Q: The target is the type VI secretion system-associated protein TagF, from Betaproteobacteria: MLPGESAPGWYGKLPALGDFASRRLPQGFVAAWDGWLQRGLAYSQEHLGAAWLDSFLTAPVWRFVLGERTLDTGAWAGIVLPSVDRVGRYFPLTLCAPLPAFSPTAATLGALTRWTAALEDVARAGLDPLATVDSFDASLAGCPAPLLPATPPSALGDALLRGDAFVRLSGGDGAGLPVVAGDAASHLGAALFAPYTLWWCSGDAGAADGFACHGMPSAAVFARMLQYAPGQA

The starting nanobody, numbered sequentially like the target: QVQLVESGGGLVQAGGSLRLSCAASGSTFFPFPPGWYRQAPGKQRELVATIELDGSTEYADSVKGRFTISRDNAKNTVYLQMNSLKPEDTAVYYCRHFVLVDGRFRKYWGQGTQVTVSS

The predicted pose of the binder on its target:
């Protein structure tokens, strides 16, 4: 990992810990993410009652991308999964990293799918009763988020989002129309995705098995995420 | 490999009592709560009772006040005391435990024990 490159952070509980911990995550992100988790957990506990714990412990590993206008903390990607601390208190474990402005393409989602699979391996090793927090954290630090292309500014993209009746095409210092168009496509993708979150599980044969939301999933959707059974019809 | 063996079922008259046992063999049920489920003919399997590590319990509404779940950690055994039995309690009763294996919470079931409550 190059100097200045961020390693993924984590938040939640591990069997080796007696309480919550967080590393390499800004306090603002942790506060917003925890607020969302707490609302989802509270709602699901009330609505699932005696079935809640079975649903929580058997919930899949959810992989995610958060658009930059969802938690007001920028774009993020990572995983969240069921976990427990040393004294038997249940809470999700989250492994994640910040992203640049995200445009959903085959290339970007392919890279994130491979990365989140690697994160899942790290998380599962960290849940081993013999694992230490330091060994888990070191493994996570060796698994940096993929470098995704920046989303350049695009006057054409901005004009299309506004619905302008006329737009002069200019590539600045000699950029051709294909570059101008390509920049606009990336810009539009990022702009349109920005208020959305994307969620998926690993399924057989790499089939899409997930959903997108405007904003963070509601507490009711969170409860359904706990009961989701990948690979079943 | 975790194995769960239920016992204590049988035929009983309405108003009677039974005590079910679920003996576990294999590694590491801790810290994960065991539970009892039941399945009547033609119905889906339903949760009856669970007991958490801290001793707190949850019950289905239909059995509250009549059934008590308990655990003997020294014997790796979970019990379901069933009092004031009704014909509606007739079902196959299953024990379920969770084990943390390879970073996954794995669910294990027993083979079931029949409880029949005659009117």
């Amino acid at each position: 990992m190059l100097p200045g490159e961020s390693a993924p952070g984590w938040y939640g509980k591990l069997p080796a810990l007696g309480d919550f911990a967080s590393r390499r995550l800004p306090q603002g992100f942790v506060a917003a993410w925890d607020g969302w988790l707490q609302r989802g957990l509270a709602y699901s506990q009330e609505h699932l009652g005696a079935a809640w714990l079975d649903s929580f412990l058997t919930a899949p590993v959810w992989r995610f991308v958060l658009g930059e206008r969802t938690l007001d903390t920028g774009a993020w990607a990572g995983i969240v999964l069921p976990s427990v601390d040393r004294v038997g208190r249940y809470f999700p474990l989250t492994l994640c990293a910040p992203l640049p402005a995200f445009s959903p393409t085959a290339a970007t989602l392919g890279a994130l799918t491979r990365w989140t699979a690697a994160l899942e391996d790290v998380a599962r090793a960290g849940l081993d009763p013999l694992a230490t927090v330091d060994s888990f954290d070191a493994s996570l630090a060796g698994c940096p988020a993929p470098l995704l292309p920046a989303t350049p500014p695009s006057a054409l993209g901005d004009a299309l989002l506004r619905g302008d009746a006329f737009v002069r095409l200019s590539g600045g210092d000699g950029a051709g129309l294909p570059v101008v168009a390509g920049d606009a496509a990336s810009h539009l993708g990022a702009a349109l995705f920005a208020p959305y979150t994307l969620w998926w599980c690993s399924g057989d044969a790499g089939a899409a098995d997930g959903f997108a939301c405007h904003g963070m999933p509601s507490a009711a959707v969170f409860a359904r995420m706990l009961q989701y059974a990948p690979g079943q019809a | 490999q975790v194995q769960l063996v239920e016992s204590g079922g049988g035929l009983v008259q309405a108003g009677g009592s039974l005590r079910l046992s679920c003996a576990a063999s294999g590694s590491t049920f801790f810290p994960f709560p065991p539970g009892w489920y039941r399945q009547a003919p033609g119905k889906q399997r339903e949760l009856v009772a669970t007991i958490e590590l801290d001793g707190s319990t949850e019950y289905a509404d239909s059995v509250k006040g009549r059934f008590t779940i308990s655990r003997d950690n020294a014997k790796n055994t979970v019990y379901l005391q069933m009092n004031s039995l009704k014909p509606e309690d007739t079902a196959v009763y299953y024990c379920r435990h969770f084990v943390l294996v390879d970073g996954r919470f794995r669910k294990y079931w027993g083979q079931g024990t029949q409880v029949t409550v005659s009117s």

A: All structures and binding effects here come from computation rather than measurement.

Q: Does the F98P variant bind better or worse than the starting design?

A: Worse; predicted binding drops. The binder's Phe98, in CDR3, rests against target Asp54, Leu57 and Thr58, all helical residues. With proline, no reliable bound pose emerges. Losing the broad ring probably uncovers this patch, and proline may also distort the backbone.

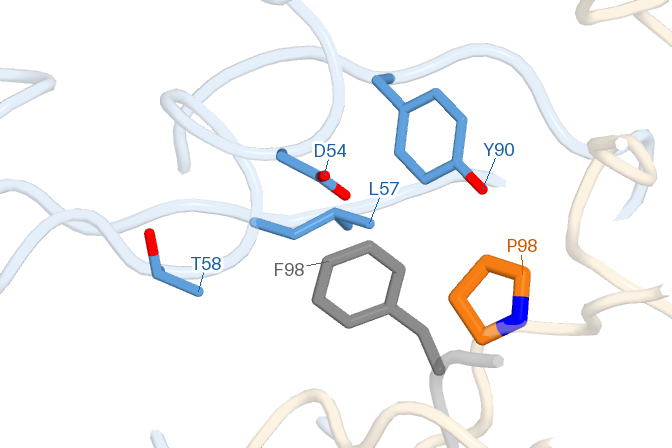
F98P beside target Asp54, Leu57, Thr58 and Tyr90, with the old side chain gray, the new one orange and target residues blue. Throughout, dashed lines are the polar contacts of just the one model drawn; the text counts only contacts that most of the models share.

Q: Is P31I/F98E likely to strengthen binding?

A: No, it is predicted to weaken it greatly. Pro31 in CDR1 has no stable target contact, while Phe98 covers the helical patch, and the variant cannot be placed with confidence. A glutamate near target Asp54 could be repelled, but the trial doesn't separate the two mutations.

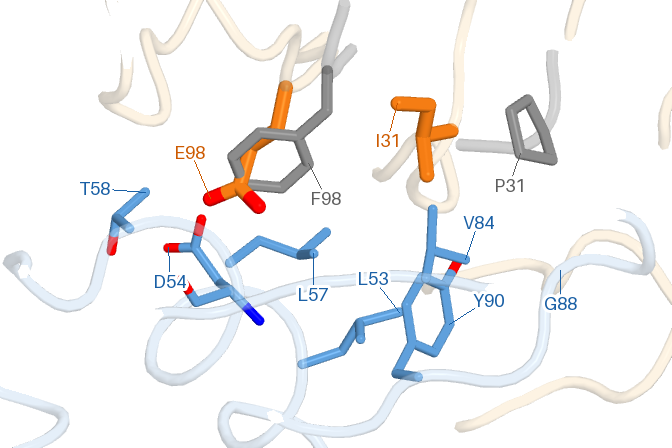
P31I/F98E laid onto the earlier pose, with target residues including Asp54, Leu57, Thr58 and Tyr90.

Q: Does F105L favour or disfavour binding?

A: It disfavours binding in the prediction. Phe105 in CDR3 lies against target Leu57 and the strand residues Pro82, Ser83 and Val84. Leucine leaves the pose uncertain, which suggests that this surface needs the ring's size or flatness as well as its hydrophobicity.

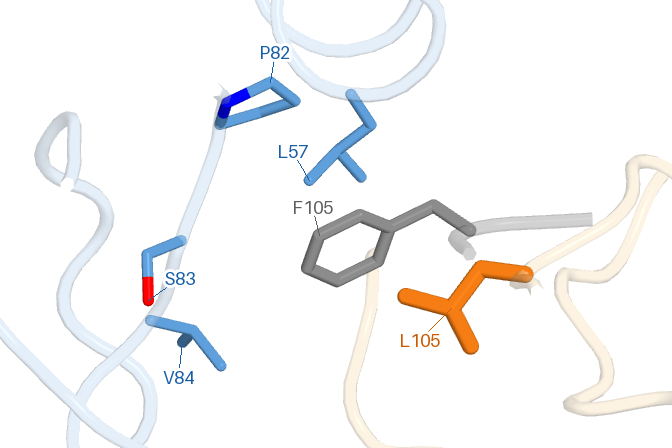
F105L laid onto the earlier pose, beside target Leu57, Pro82, Ser83 and Val84.

Q: R104Y/F105V: good idea or bad idea?

A: Bad idea; computed binding drops. The binder's Arg104 leans on target Arg124, and Phe105 covers Leu57 and the strand. The variant has no dependable pose. Valine may be too small to replace the ring, though either mutation could contribute.

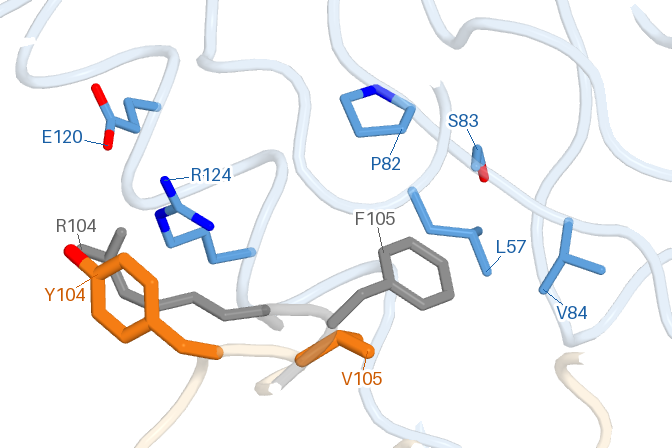
R104Y/F105V laid onto the earlier pose, with target residues including Leu57, Val84 and Arg124.

Q: I'm considering ordering L100S/R104K. Does it bind better or worse than the current lead?

A: Far worse; predicted binding falls sharply. Leu100 in CDR3 makes a hydrophobic contact with target Leu127, which small, polar serine is unlikely to replace. Lysine keeps Arg104's charge but lacks its flat guanidinium group. No convincing pose remains, and the loss can't be assigned to either mutation alone.

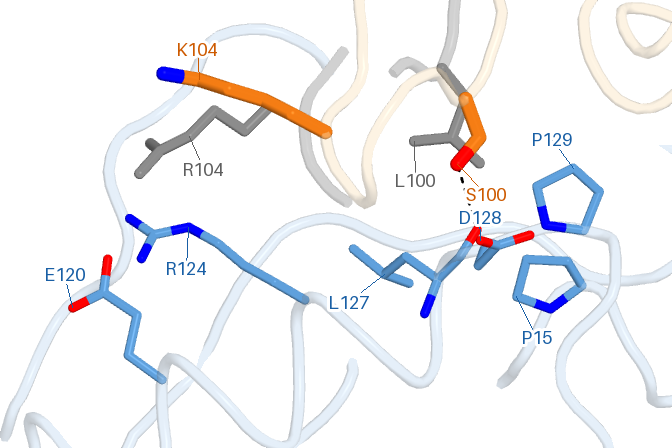
L100S/R104K with target residues including Pro15, Arg124, Leu127 and Pro129.

Q: Is D102N likely to improve binding?

A: No, it is predicted to be about neutral. Binder residue 102 only grazes target Arg124, whether aspartate or asparagine, so its charge seems to matter little. The binder's Phe30 gains contact with target Pro129 without a clear benefit. The starting design remains the current lead.

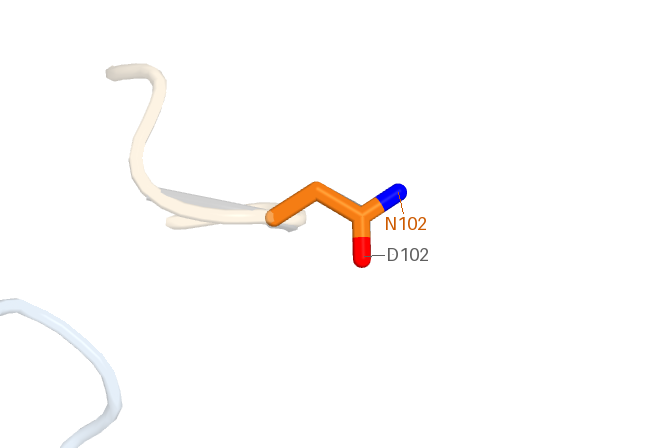
D102N, with no target residue near enough to be drawn.

Q: Does G103I favour or disfavour binding?

A: It disfavours modelled binding. Gly103 in CDR3 hydrogen-bonds through its backbone to target Arg124, and with isoleucine the pose becomes unreliable. Having no side chain, glycine may allow a close approach or a backbone shape that this bond requires.

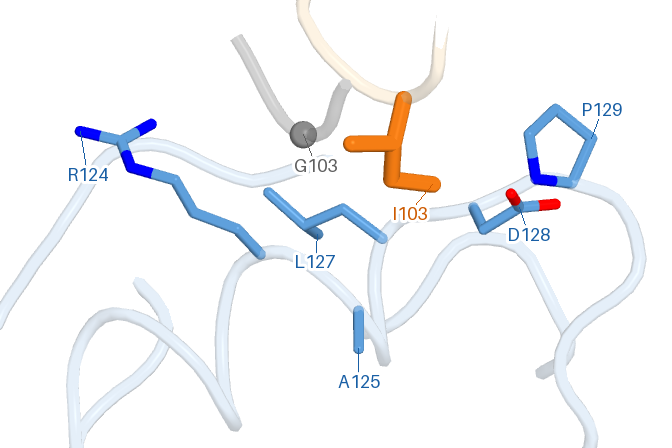
G103I laid onto the earlier pose, with target residues including Arg124, Leu127 and Asp128.

Q: Is R104L a good or bad idea for binding?

A: A bad idea; expected affinity falls. The binder's Arg104 sits close to target Arg124, so removing a positive charge might look helpful. But the two also pack together, and leucine yields no trustworthy pose. Arginines can stack despite their like charges, and that contact may outweigh the repulsion.

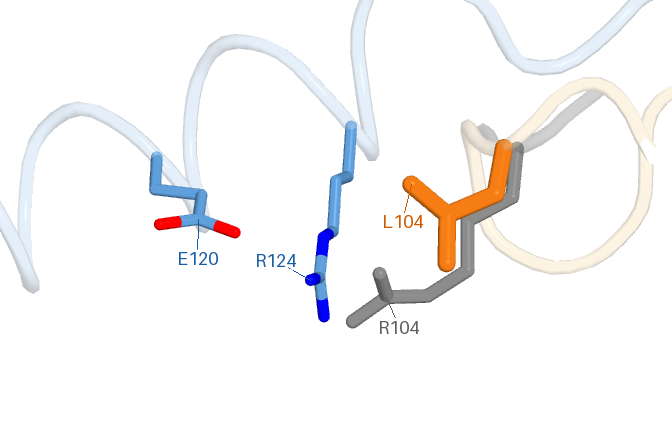
R104L beside target Glu120 and Arg124.

Q: Would F32L bind better or worse than the current lead?

A: Better; predicted binding improves. Phe32 in CDR1 only brushes target Val84 and Tyr90, whereas leucine settles against Val84, perhaps because its branched shape fits more easily. The binder's Phe30 also gains contact with target Pro15, while its Pro33 and Leu47 lose target Leu53 and Ala50, respectively. F32L is carried forward.

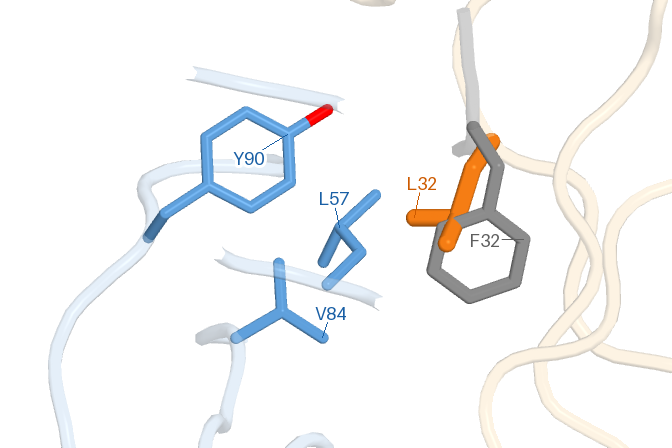
F32L beside target Leu57, Val84 and Tyr90.

Q: Is adding P33W likely to strengthen binding?

A: Yes, and the predicted gain is large. Pro33 in CDR1 contacts target Tyr90; tryptophan instead lies against the target's helical Leu53 and Asp54. Its large ring plausibly buries more of that surface. The binder's own Leu53, in CDR2, also comes to rest on target Gly88. The current lead becomes F32L/P33W.

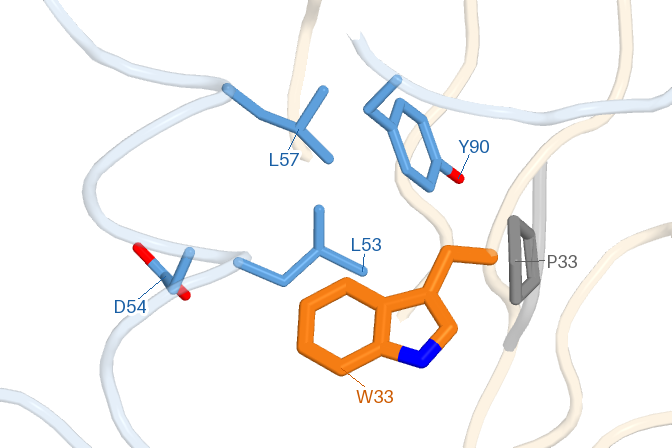
P33W beside target Leu53, Asp54, Leu57 and Tyr90.

Q: Does L100V favour or disfavour binding?

A: It disfavours computed binding. In the current lead, Leu100 reaches both target Pro15 and Leu127. Valine keeps only Leu127, and the backbone hydrogen bond from binder Gly103 to target Arg124 disappears. The shorter side chain seems unable to span the patch and may shift the loop.

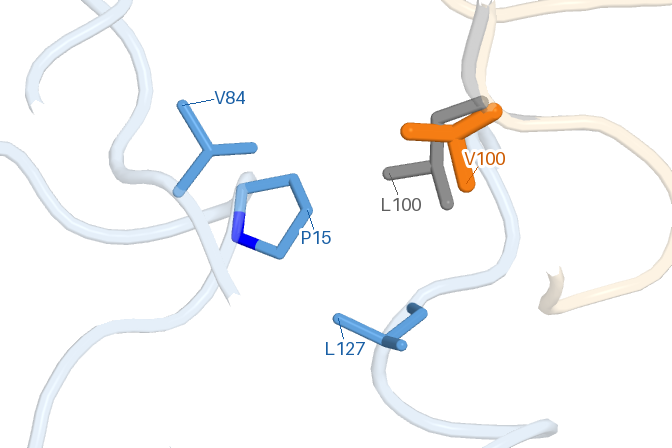
L100V beside target Pro15, Val84 and Leu127.

Q: F29S: good idea or bad idea?

A: Bad idea; predicted binding drops steeply. Phe29 in CDR1 merely skims target Pro129, and serine makes no lasting contact, which hardly explains so large a loss. However, the binder's Leu32 loses the contact it has with target Tyr90 in the current lead, and its Leu100 loses target Pro15. Phe29 may therefore help hold the binding loops in shape.

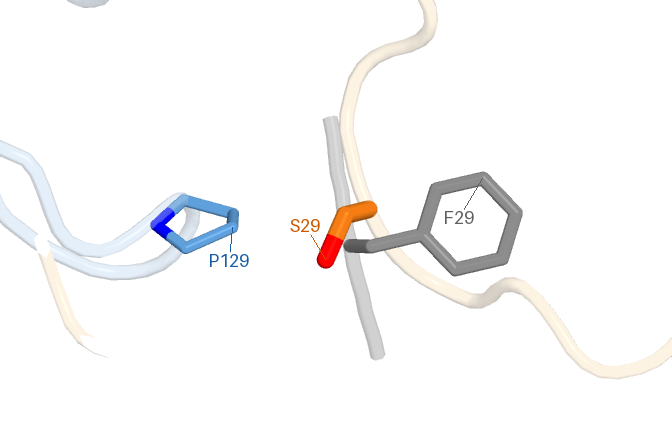
F29S beside target Pro129.

Q: If I order G103A, should I expect better or worse binding?

A: Much worse, according to the prediction. Alanine touches target Arg124, but the backbone hydrogen bond that Gly103 makes to it is gone. Together with G103I, this suggests that even a methyl group disturbs the geometry here.

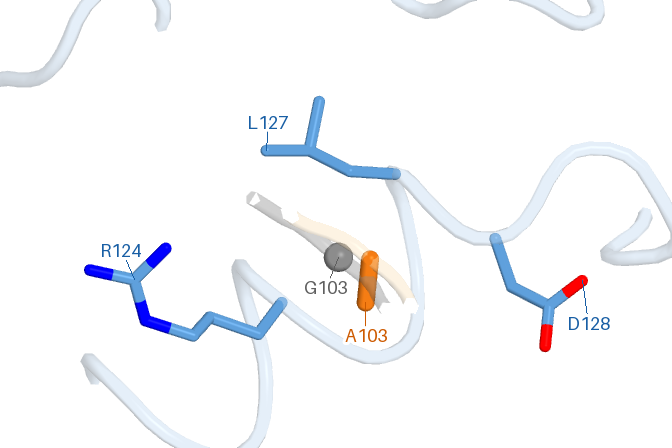
G103A beside target Arg124, Leu127 and Asp128.

Q: Is T28G/F30M likely to strengthen binding?

A: Yes, modelled binding improves. In CDR1, Thr28 has no persistent target contact, while glycine lightly touches target Pro129. Phe30 contacts target Pro15, Val84, Arg86 and Pro129; methionine keeps just Arg86 and Pro129, and binder Leu32 loses target Tyr90. These contacts don't explain the gain. Added flexibility might ease the loop's fit, but neither mutation can be credited alone. Both join the current lead.

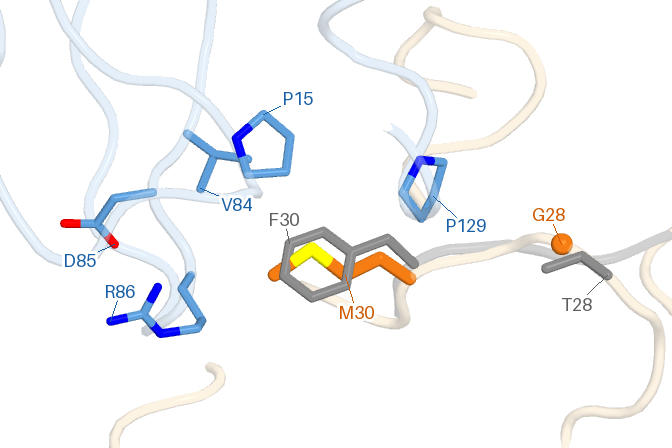
T28G/F30M with target residues including Pro15, Val84, Arg86 and Pro129.

Q: Does L100F favour or disfavour binding?

A: It strongly disfavours predicted binding. The binder's Leu100 now contacts target Pro15, Leu127 and Pro129, and phenylalanine keeps these and adds Val84. Binder Trp33 also gains target Leu57, and binder Phe105 gains target Tyr90. However, the binder's Asp102 ends up near target Asp128. Repulsion between those acids, or strain from the bulkier ring, may outweigh the extra packing.

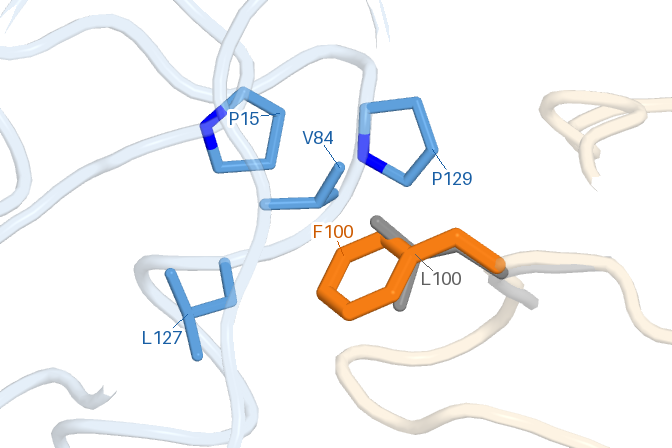
L100F beside target Pro15, Val84, Leu127 and Pro129.

Q: Which design is best overall?

A: T28G/F30M/F32L/P33W, which is predicted to bind far better than the start and has a confidently modelled interface. Its sequence is: QVQLVESGGGLVQAGGSLRLSCAASGSGFMPLWPGWYRQAPGKQRELVATIELDGSTEYADSVKGRFTISRDNAKNTVYLQMNSLKPEDTAVYYCRHFVLVDGRFRKYWGQGTQVTVSS

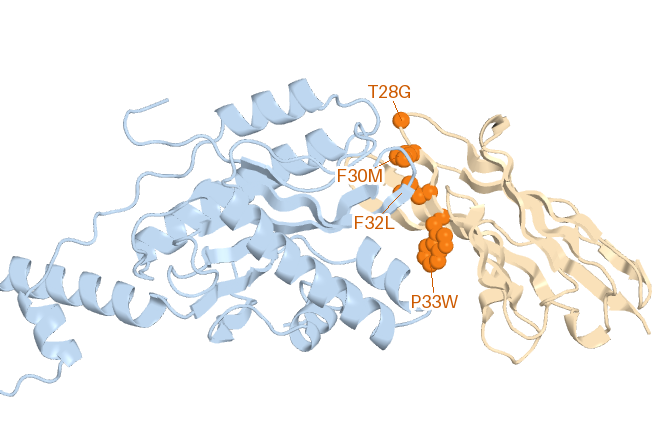
The final complex, with the target pale blue, the binder pale orange and the side chains that differ from the start as orange spheres.

Q: What does this target want from a binder?

A: The predictions favour a largely hydrophobic interface with closely matched side chain sizes. In CDR3, that means Phe98 on the target's Asp54, Leu57 and Thr58, and Phe105 bridging target Leu57 and the Pro82 to Val84 strand. Leucine at binder position 100 suits target Pro15, Leu127 and Pro129 better than valine or phenylalanine does. Alongside these, binder Gly103 and Arg104 engage target Arg124, and binder Lys107 forms a salt bridge with target Asp54.

The predicted gains come from CDR1: leucine at 32 against target Val84, a large tryptophan at 33 against target Leu53 and Asp54, and Gly28 paired with Met30, which meets target Arg86 and Pro129. The binder's Leu53 adds contact with target Val87 and Gly88.

The predictions argue against giving up the binder's rings at 98 and 105, adding a side chain at 103, or swapping Arg104 for leucine to relieve an apparent charge clash. They also favour keeping Phe29, even though it scarcely touches the target.